# Side-chain changes in a minibinder against a Xylella STAS domain

The surface covered by this binder was a mostly helical face of a STAS domain-containing protein from Xylella. It offered aliphatic and aromatic side chains, a short polar stretch of aspartate, serine and threonine, and a few other charged residues.

Target sequence: MGSETKLHRDGNSLVLSGPLNRDAAIGLWSEIQAQSKSNGVSQLNLAGIKQLDSTGVALLAEVMERIRVQGGSVPTIVAPPAGLKELLAAYRMSSDLQFQP

Starting binder, 92 residues: HLSKEELLKKIIEVLKESKKKGESFSEREKKELIILIKKLFKRIGFIEFSSKLLVDVIENLSQKEAIKLIKRHLKEVFGKDAEKEIKELLKI

In silico complex, binder last:
């Protein structure tokens, strides 16, 4: 039994669940490209993310950039998993990000 | 057409030589590293935005910080793959 990373839209949020790693990035790429055409996304909800690494951070950065380009602002990160802020800071990616529990 | 191990070795050599020469990457070294990293990720069939993280690191951070983050990211990407080359990378 393998875990599966999922992405879906819920109102103004994109919701991600499962592991956020190399396999997730590969498995979600076509869905991310489809979602990049969506307007009105203001939040990334990460409540279902329990595991991540720097590949997962690269995926999040791309998702946020696509949302910013489409809608003019970077989404708020809701329910950031443990370790996300540390990884973002290590890669110098945290200075303009907003977080919400 | 270079293997992932050969590309890793070339990256390792550029990092070693750059570190021996001074405390910053030259512009030529940055360009060479970026080309090699993009080829590596294409060779392993990995998505290009993962290599973009390392490109941004090389362009925007100090040599010391960039080397630390390159090591961390490539270790995570490769896991147990190319273990000999990753161990050599971590010694830099």
């Amino acid at each position: 039994m393998g875990s599966e990373t999922k992405l879906h839209r819920d109102g103004n949020s994109l919701v991600l669940s499962g592991p956020l790693n190399r396999d997730a990035a590969i498995g979600l790429w076509s869905e991310i490209q489809a979602q990049s055409k969506s307007n009105g996304v203001s939040q990334l909800n990460l409540a279902g993310i329990k595991q991540l690494d720097s590949t997962g951070v690269a995926l999040l950065a791309e998702v946020m950039e696509r949302i910013r380009v489409q809608g003019g602002s970077v989404p708020t990160i809701v329910a950031p998993p443990a370790g996300l802020k540390e990884l973002l800071a290590a890669y110098r990616m945290s200075s303009d990000l907003q977080f919400q529990p | 057409h270079l293997s992932k191990e050969e590309l890793l070795k070339k990256i390792i050599e550029v990092l070693k030589e750059s570190k021996k020469k001074g405390e910053s990457f030259s512009e030529r070294e940055k360009k060479e590293l970026i080309i090699l990293i993009k080829k590596l990720f294409k060779r392993i069939g990995f998505i290009e935005f993962s290599s973009k993280l390392l490109v941004d690191v090389i362009e925007n951070l100090s040599q010391k910080e960039a080397i630390k983050l390159i090591k961390r990211h490539l270790k995570e990407v490769f896991g147990k793959d190319a273990e000999k080359e990753i161990k050599e990378l971590l010694k830099i």

All structures and outcomes here were computed, so every statement about binding is a prediction rather than a measurement. Each mutant was made from the current lead, initially the starting binder, and compared with it.

## H73L

Binder H73, in helix 4, hydrogen-bonded to target S54 and lay against S54 and T55. With leucine in its place, predicted binding was much weaker. The mutant could not be placed reliably on the target, but leucine cannot make the imidazole's hydrogen bond, which was a plausible cause.

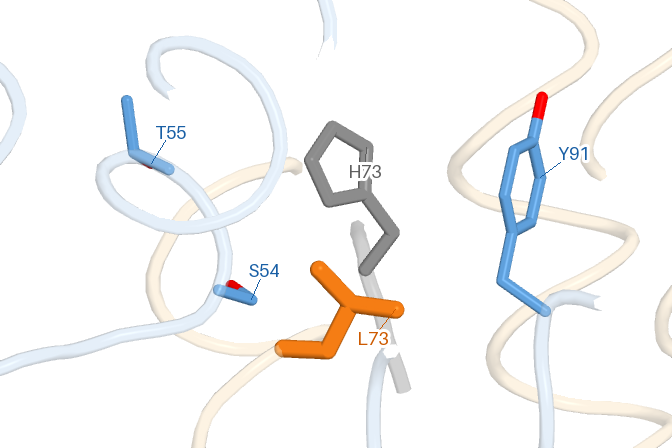
H73L near target S54, T55 and Y91, with the old side chain in gray, the new one in orange and target residues in blue. Here and below, any dashes link polar atoms that lie close in one sampled model; the text follows the consensus of the predictions, so the two can differ.

## L61E and R72F

Binder loop residue L61, which touched target R92, became glutamate, while R72 in helix 4, which rested on target L87, became phenylalanine. The pair was expected to hurt badly, and no dependable binding mode emerged. Glutamate beside arginine and phenylalanine beside leucine looked reasonable as chemistry, and the loss could not be assigned to either.

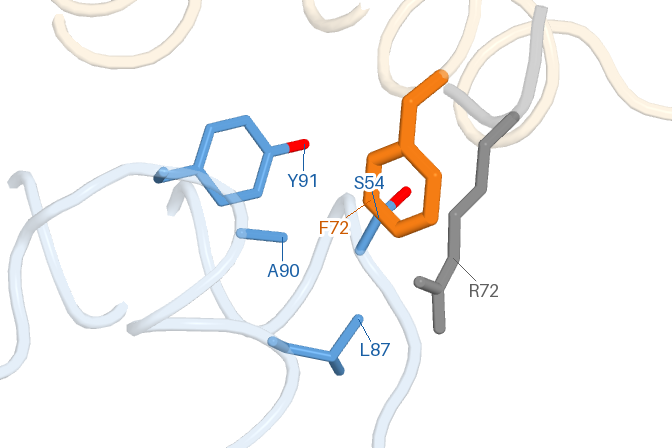
R72F with target S54, L87, A90 and Y91.

## L53K and R72K

Lysine replaced both binder L53, which met target Y91 from helix 3, and binder R72, the neighbour of target L87. This mutant was expected to be a far weaker binder, and its position on the target was uncertain. Burying a charge at 53 seemed the likelier problem, although the changes were not separated.

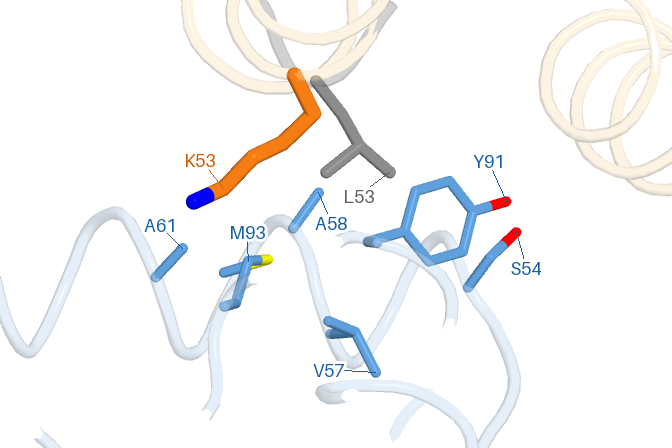
L53K laid onto the earlier design's pose, with target S54, V57, A58, A61, Y91 and M93.

## F49D and L69I

Binder F49 in helix 3 sat among target W29, A58, L59 and E62, and binder L69 in helix 4 lay on target A90 and Y91. Changing them to aspartate and isoleucine, respectively, made predicted binding much weaker. No convincing complex was modelled. Aspartate would have put a negative charge in a largely hydrophobic site beside target E62, though isoleucine may also have contributed.

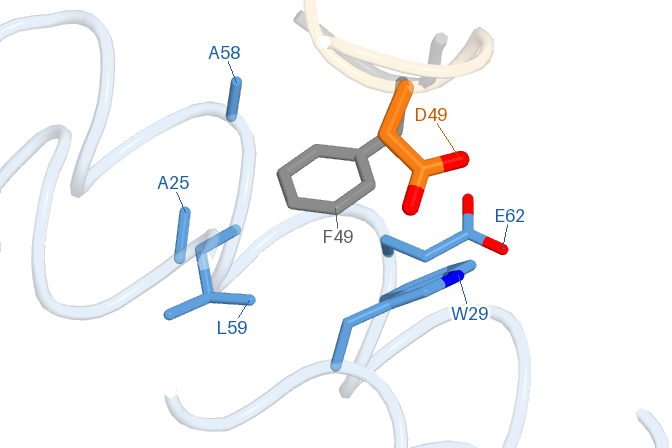
F49D laid onto the earlier design's pose, with target A25, W29, A58, L59 and E62.

## E76D

Binder E76 in helix 4 hydrogen-bonded to the side chain and backbone of target S54, while touching the like-charged target D53. Shortening it to aspartate was expected to help greatly, and this mutant became the current lead.

Aspartate kept the same interactions, including the close approach to target D53, and binder V77 now reached target T55. Charge relief was therefore an unlikely explanation. The shorter, less flexible side chain may have made those hydrogen bonds at lower cost and let the helix sit closer.

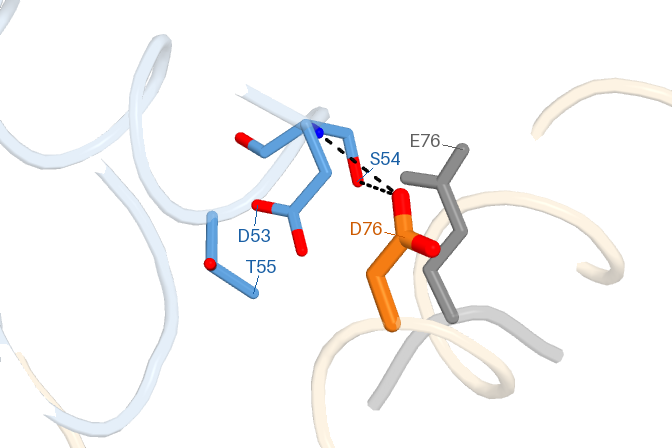
E76D beside target D53, S54 and T55.

## S50G and L69P

Binder S50 in helix 3, which only grazed target A58, became glycine. Binder L69, which contacted target A90 and Y91 and hydrogen-bonded to Y91 through its backbone, became proline. Predicted binding was stronger, and both changes were carried forward.

G50 had no persistent contact, while P69 kept the bond and packing with target Y91 but left A90. Binder R72 gained contact with target S54, and binder D81 formed a salt bridge with target R22. Glycine and proline usually destabilize helices, but here they may have allowed a favorable adjustment of the fit. Neither could be credited alone.

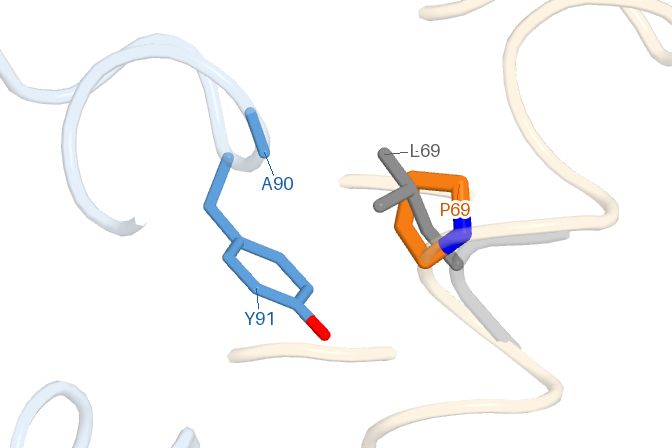
L69P with target A90 and Y91.

## R72I and V77H

In helix 4, binder R72 now lay across target S54, L87 and Y91, and the backbone of binder V77 hydrogen-bonded to target R22. Isoleucine at 72 with histidine at 77 was expected to hurt considerably. H77 kept the backbone bond and added packing and a hydrogen bond to target T55, but I72 merely brushed target S54 and Y91. Losing arginine's long reach may have outweighed the gains.

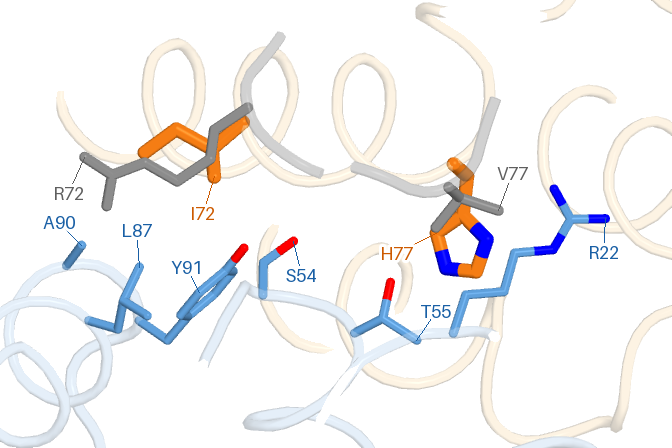
R72I and V77H with target R22, S54, T55, L87, A90 and Y91.

## I47P and G50S

Binder loop residue I47 became proline and G50 returned to serine; neither had been in steady contact with the target. The result was expected to be a stronger binder and took over as the current lead.

P47 settled against target I26 and W29, S50 lightly touched target A58, and the bridge from binder D81 to target R22 disappeared. Proline may have stiffened the loop while extending the hydrophobic contact, and serine may have steadied helix 3.

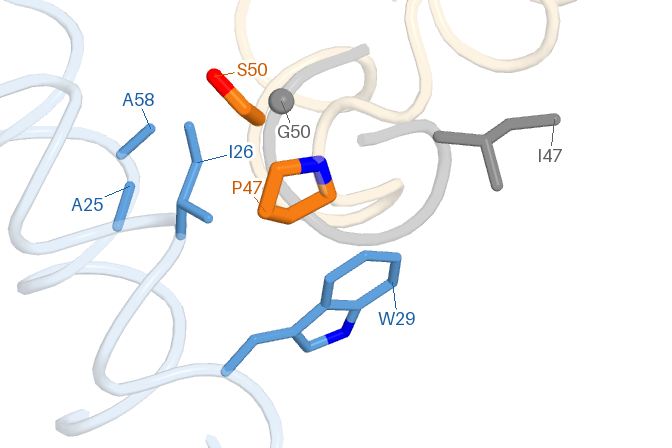
I47P and G50S, with the old binder laid onto the new pose, beside target A25, I26, W29 and A58.

## F46E and V77A

Glutamate replaced binder F46, a loop residue covering target R22, I26 and T55, and alanine replaced binder V77, whose backbone bonded to target R22. Predicted binding became far weaker. A77 retained its bond and E46 still touched target R22 and I26, but E46 missed target T55 and binder P47 lost target I26. Reduced hydrophobic bulk at either position could have been responsible, and the return of the binder's D81 salt bridge did not compensate.

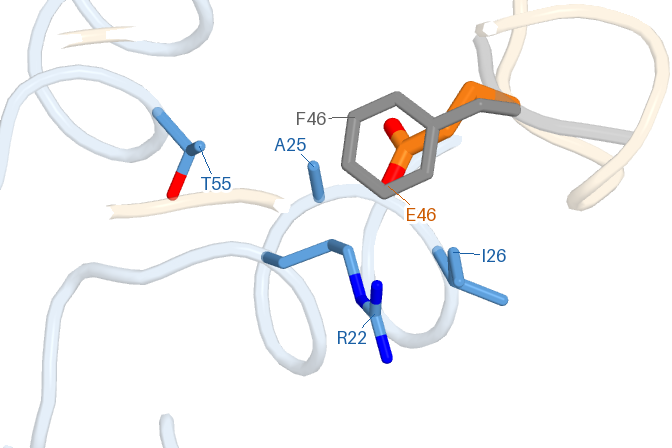
F46E with target R22, A25, I26 and T55.

## D76E and V77I

Binder D76, hydrogen-bonded to target S54 beside D53, went back to glutamate, and binder V77, with its backbone bond to target R22, grew to isoleucine. Together they were expected to hurt severely. The hydrogen bonds survived, E76 also packed against target S54, and binder D81 bridged to target R22, so the contacts did not explain the loss. It did agree with the earlier preference for aspartate.

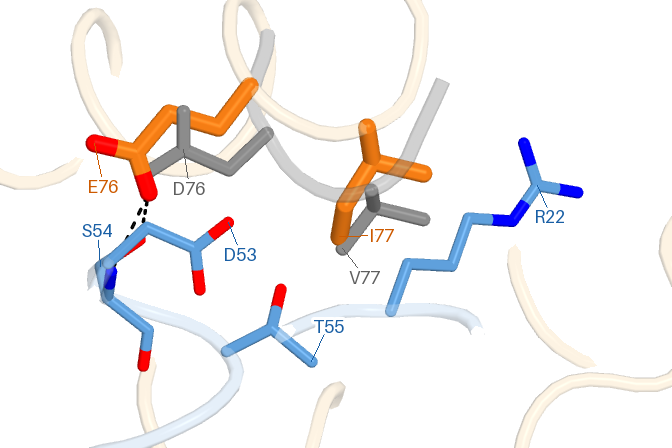
D76E and V77I with target R22, D53, S54 and T55.

## P69Y and H73Y

Tyrosines replaced binder P69, which engaged target Y91, and binder H73, which engaged target S54 and T55. A much weaker binder was expected. Y69 touched target A90 and bonded to its backbone, while Y73 lay on target S54, T55 and A58 without histidine's hydrogen bond. Contacts shifted elsewhere too: binder K52 paired with target E62, and binder V57 left target Y91. The larger rings probably disturbed the seating of helix 4.

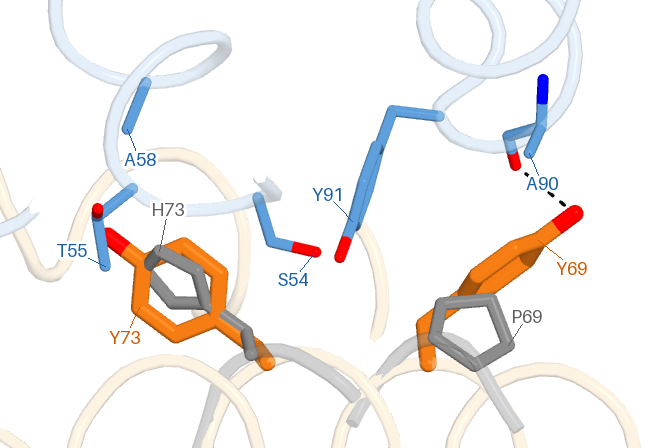
P69Y and H73Y with target S54, T55, A58, A90 and Y91.

## V77Y

Binder V77, bonded through its backbone to target R22, was changed alone to tyrosine. Predicted binding was weaker. Y77 kept the bond and added packing against target R22 and T55, and the binder's D81 salt bridge formed. However, binder F46 and H73 both lost target T55, and binder P47 lost target I26, suggesting that the ring displaced its neighbours.

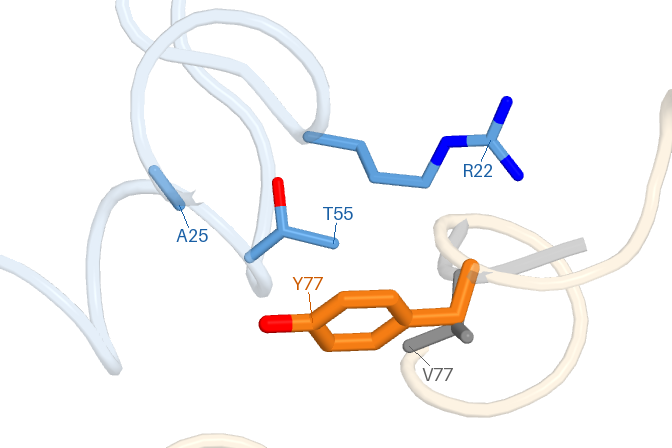
V77Y with target R22, A25 and T55.

## L61G and D76A

This mutant trimmed binder L61, next to target R92, to glycine, and binder D76, the partner of target D53 and S54, to alanine. It was expected to bind far more weakly, and no trustworthy pose remained. Alanine could not supply the carboxylate's hydrogen bonds, and glycine removed packing and may have loosened the loop. Either could have mattered.

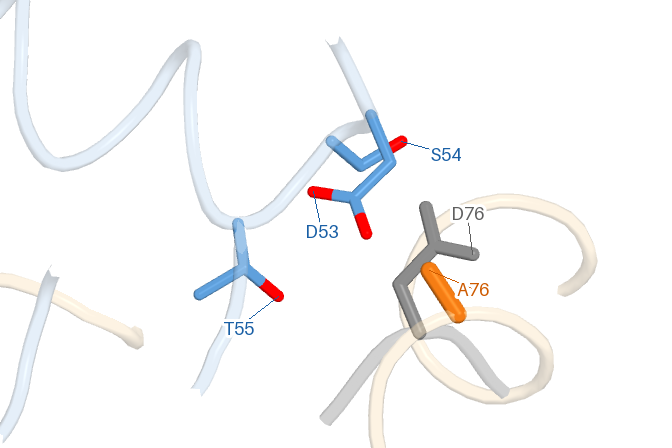
D76A with target D53, S54 and T55.

## L53F

In the current lead, binder L53 touched target A58 and Y91. Enlarging it to phenylalanine was expected to hurt. The ring kept both partners, and new contacts included a salt bridge from binder K52 to target E62. Yet target Y91 lost its packing with binder V57 and its bond to the binder's P69 backbone, and binder F46 left target T55. The extra bulk apparently shifted the surrounding interface.

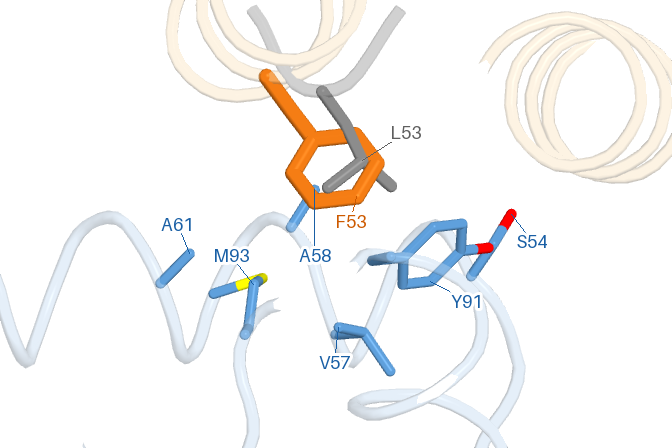
L53F with target S54, V57, A58, A61, Y91 and M93.

## H73S

Serine replaced binder H73, which still hydrogen-bonded to target S54 and covered S54 and T55. Predicted binding was much weaker. S73 bonded to target Y91 instead, while binder L53 reached target V57 and binder D81 paired with target R22. Taken with the leucine and tyrosine mutants, this suggested that the site needed histidine's particular combination of size and hydrogen-bond geometry.

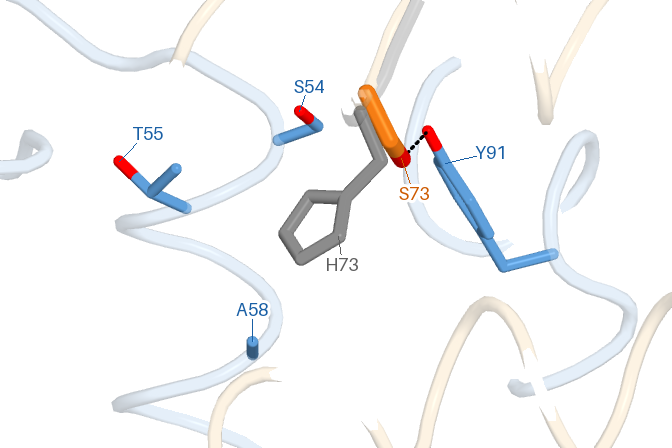
H73S with target S54, T55, A58 and Y91.

## F49Y and A82F

Binder F49, nestled among target A25, W29, A58, L59 and E62, became tyrosine, and binder A82, a loop residue with no lasting target contact, became phenylalanine. The mutant was expected to be a weaker binder. Y49 kept target A58 and E62, adding a backbone bond to E62, but exchanged the others for target A61, E65 and M93. Binder F82 made no steady contact. The hydroxyl probably drove the ring out of its hydrophobic site, although an indirect effect of F82 remained possible.

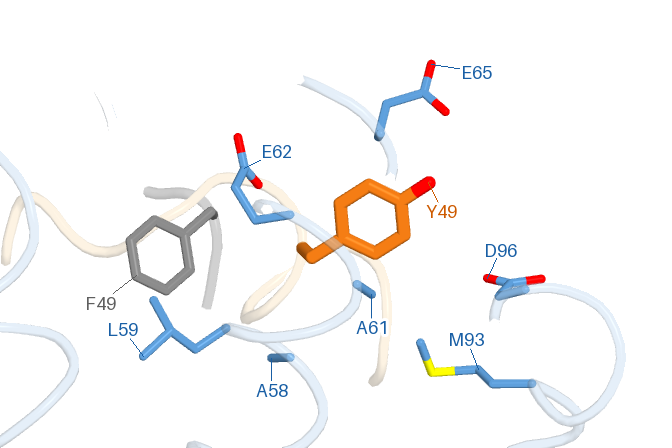
F49Y with target A58, L59, A61, E62, E65, M93 and D96.

## The design with I47P, L69P and E76D

The best design in the series carried I47P, L69P and E76D, with the original serine at 50. Its predicted binding was far stronger than that of the starting binder, and its interface was modelled with confidence.

Final sequence: HLSKEELLKKIIEVLKESKKKGESFSEREKKELIILIKKLFKRIGFPEFSSKLLVDVIENLSQKEAIKPIKRHLKDVFGKDAEKEIKELLKI

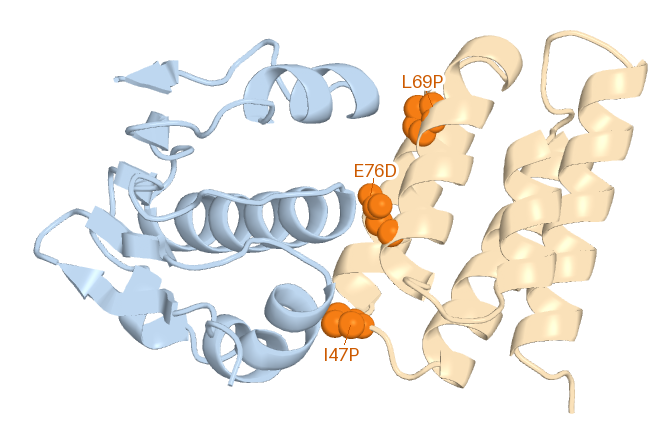
The whole final complex, with the target in pale blue, the binder in pale orange and side chains that differ from the start as orange spheres.

## What this target wanted from a binder

The predictions favored closely fitted hydrophobic side chains: binder F46 and P47 over target I26, binder F49 between target W29, A58 and L59, and binder L53, V57 and P69 around target Y91. Binder L61 lay against target R92, which also formed a salt bridge with binder E65. Many of these preferences rested on paired changes or on contacts alone.

The clearest evidence came from target D53, S54 and T55, where the predictions favored histidine at binder position 73 and aspartate at 76, both hydrogen-bonded to target S54. Flanking them on the binder were a long arginine at 72 and a compact valine at 77.

The predictions argued against charges at the binder's hydrophobic positions, aromatic bulk at 53 or 77, and probably a hydroxyl on the ring at 49. Added salt bridges often appeared in mutants expected to bind more weakly, so they were no substitute for preserving the fit around target W29, S54 and Y91.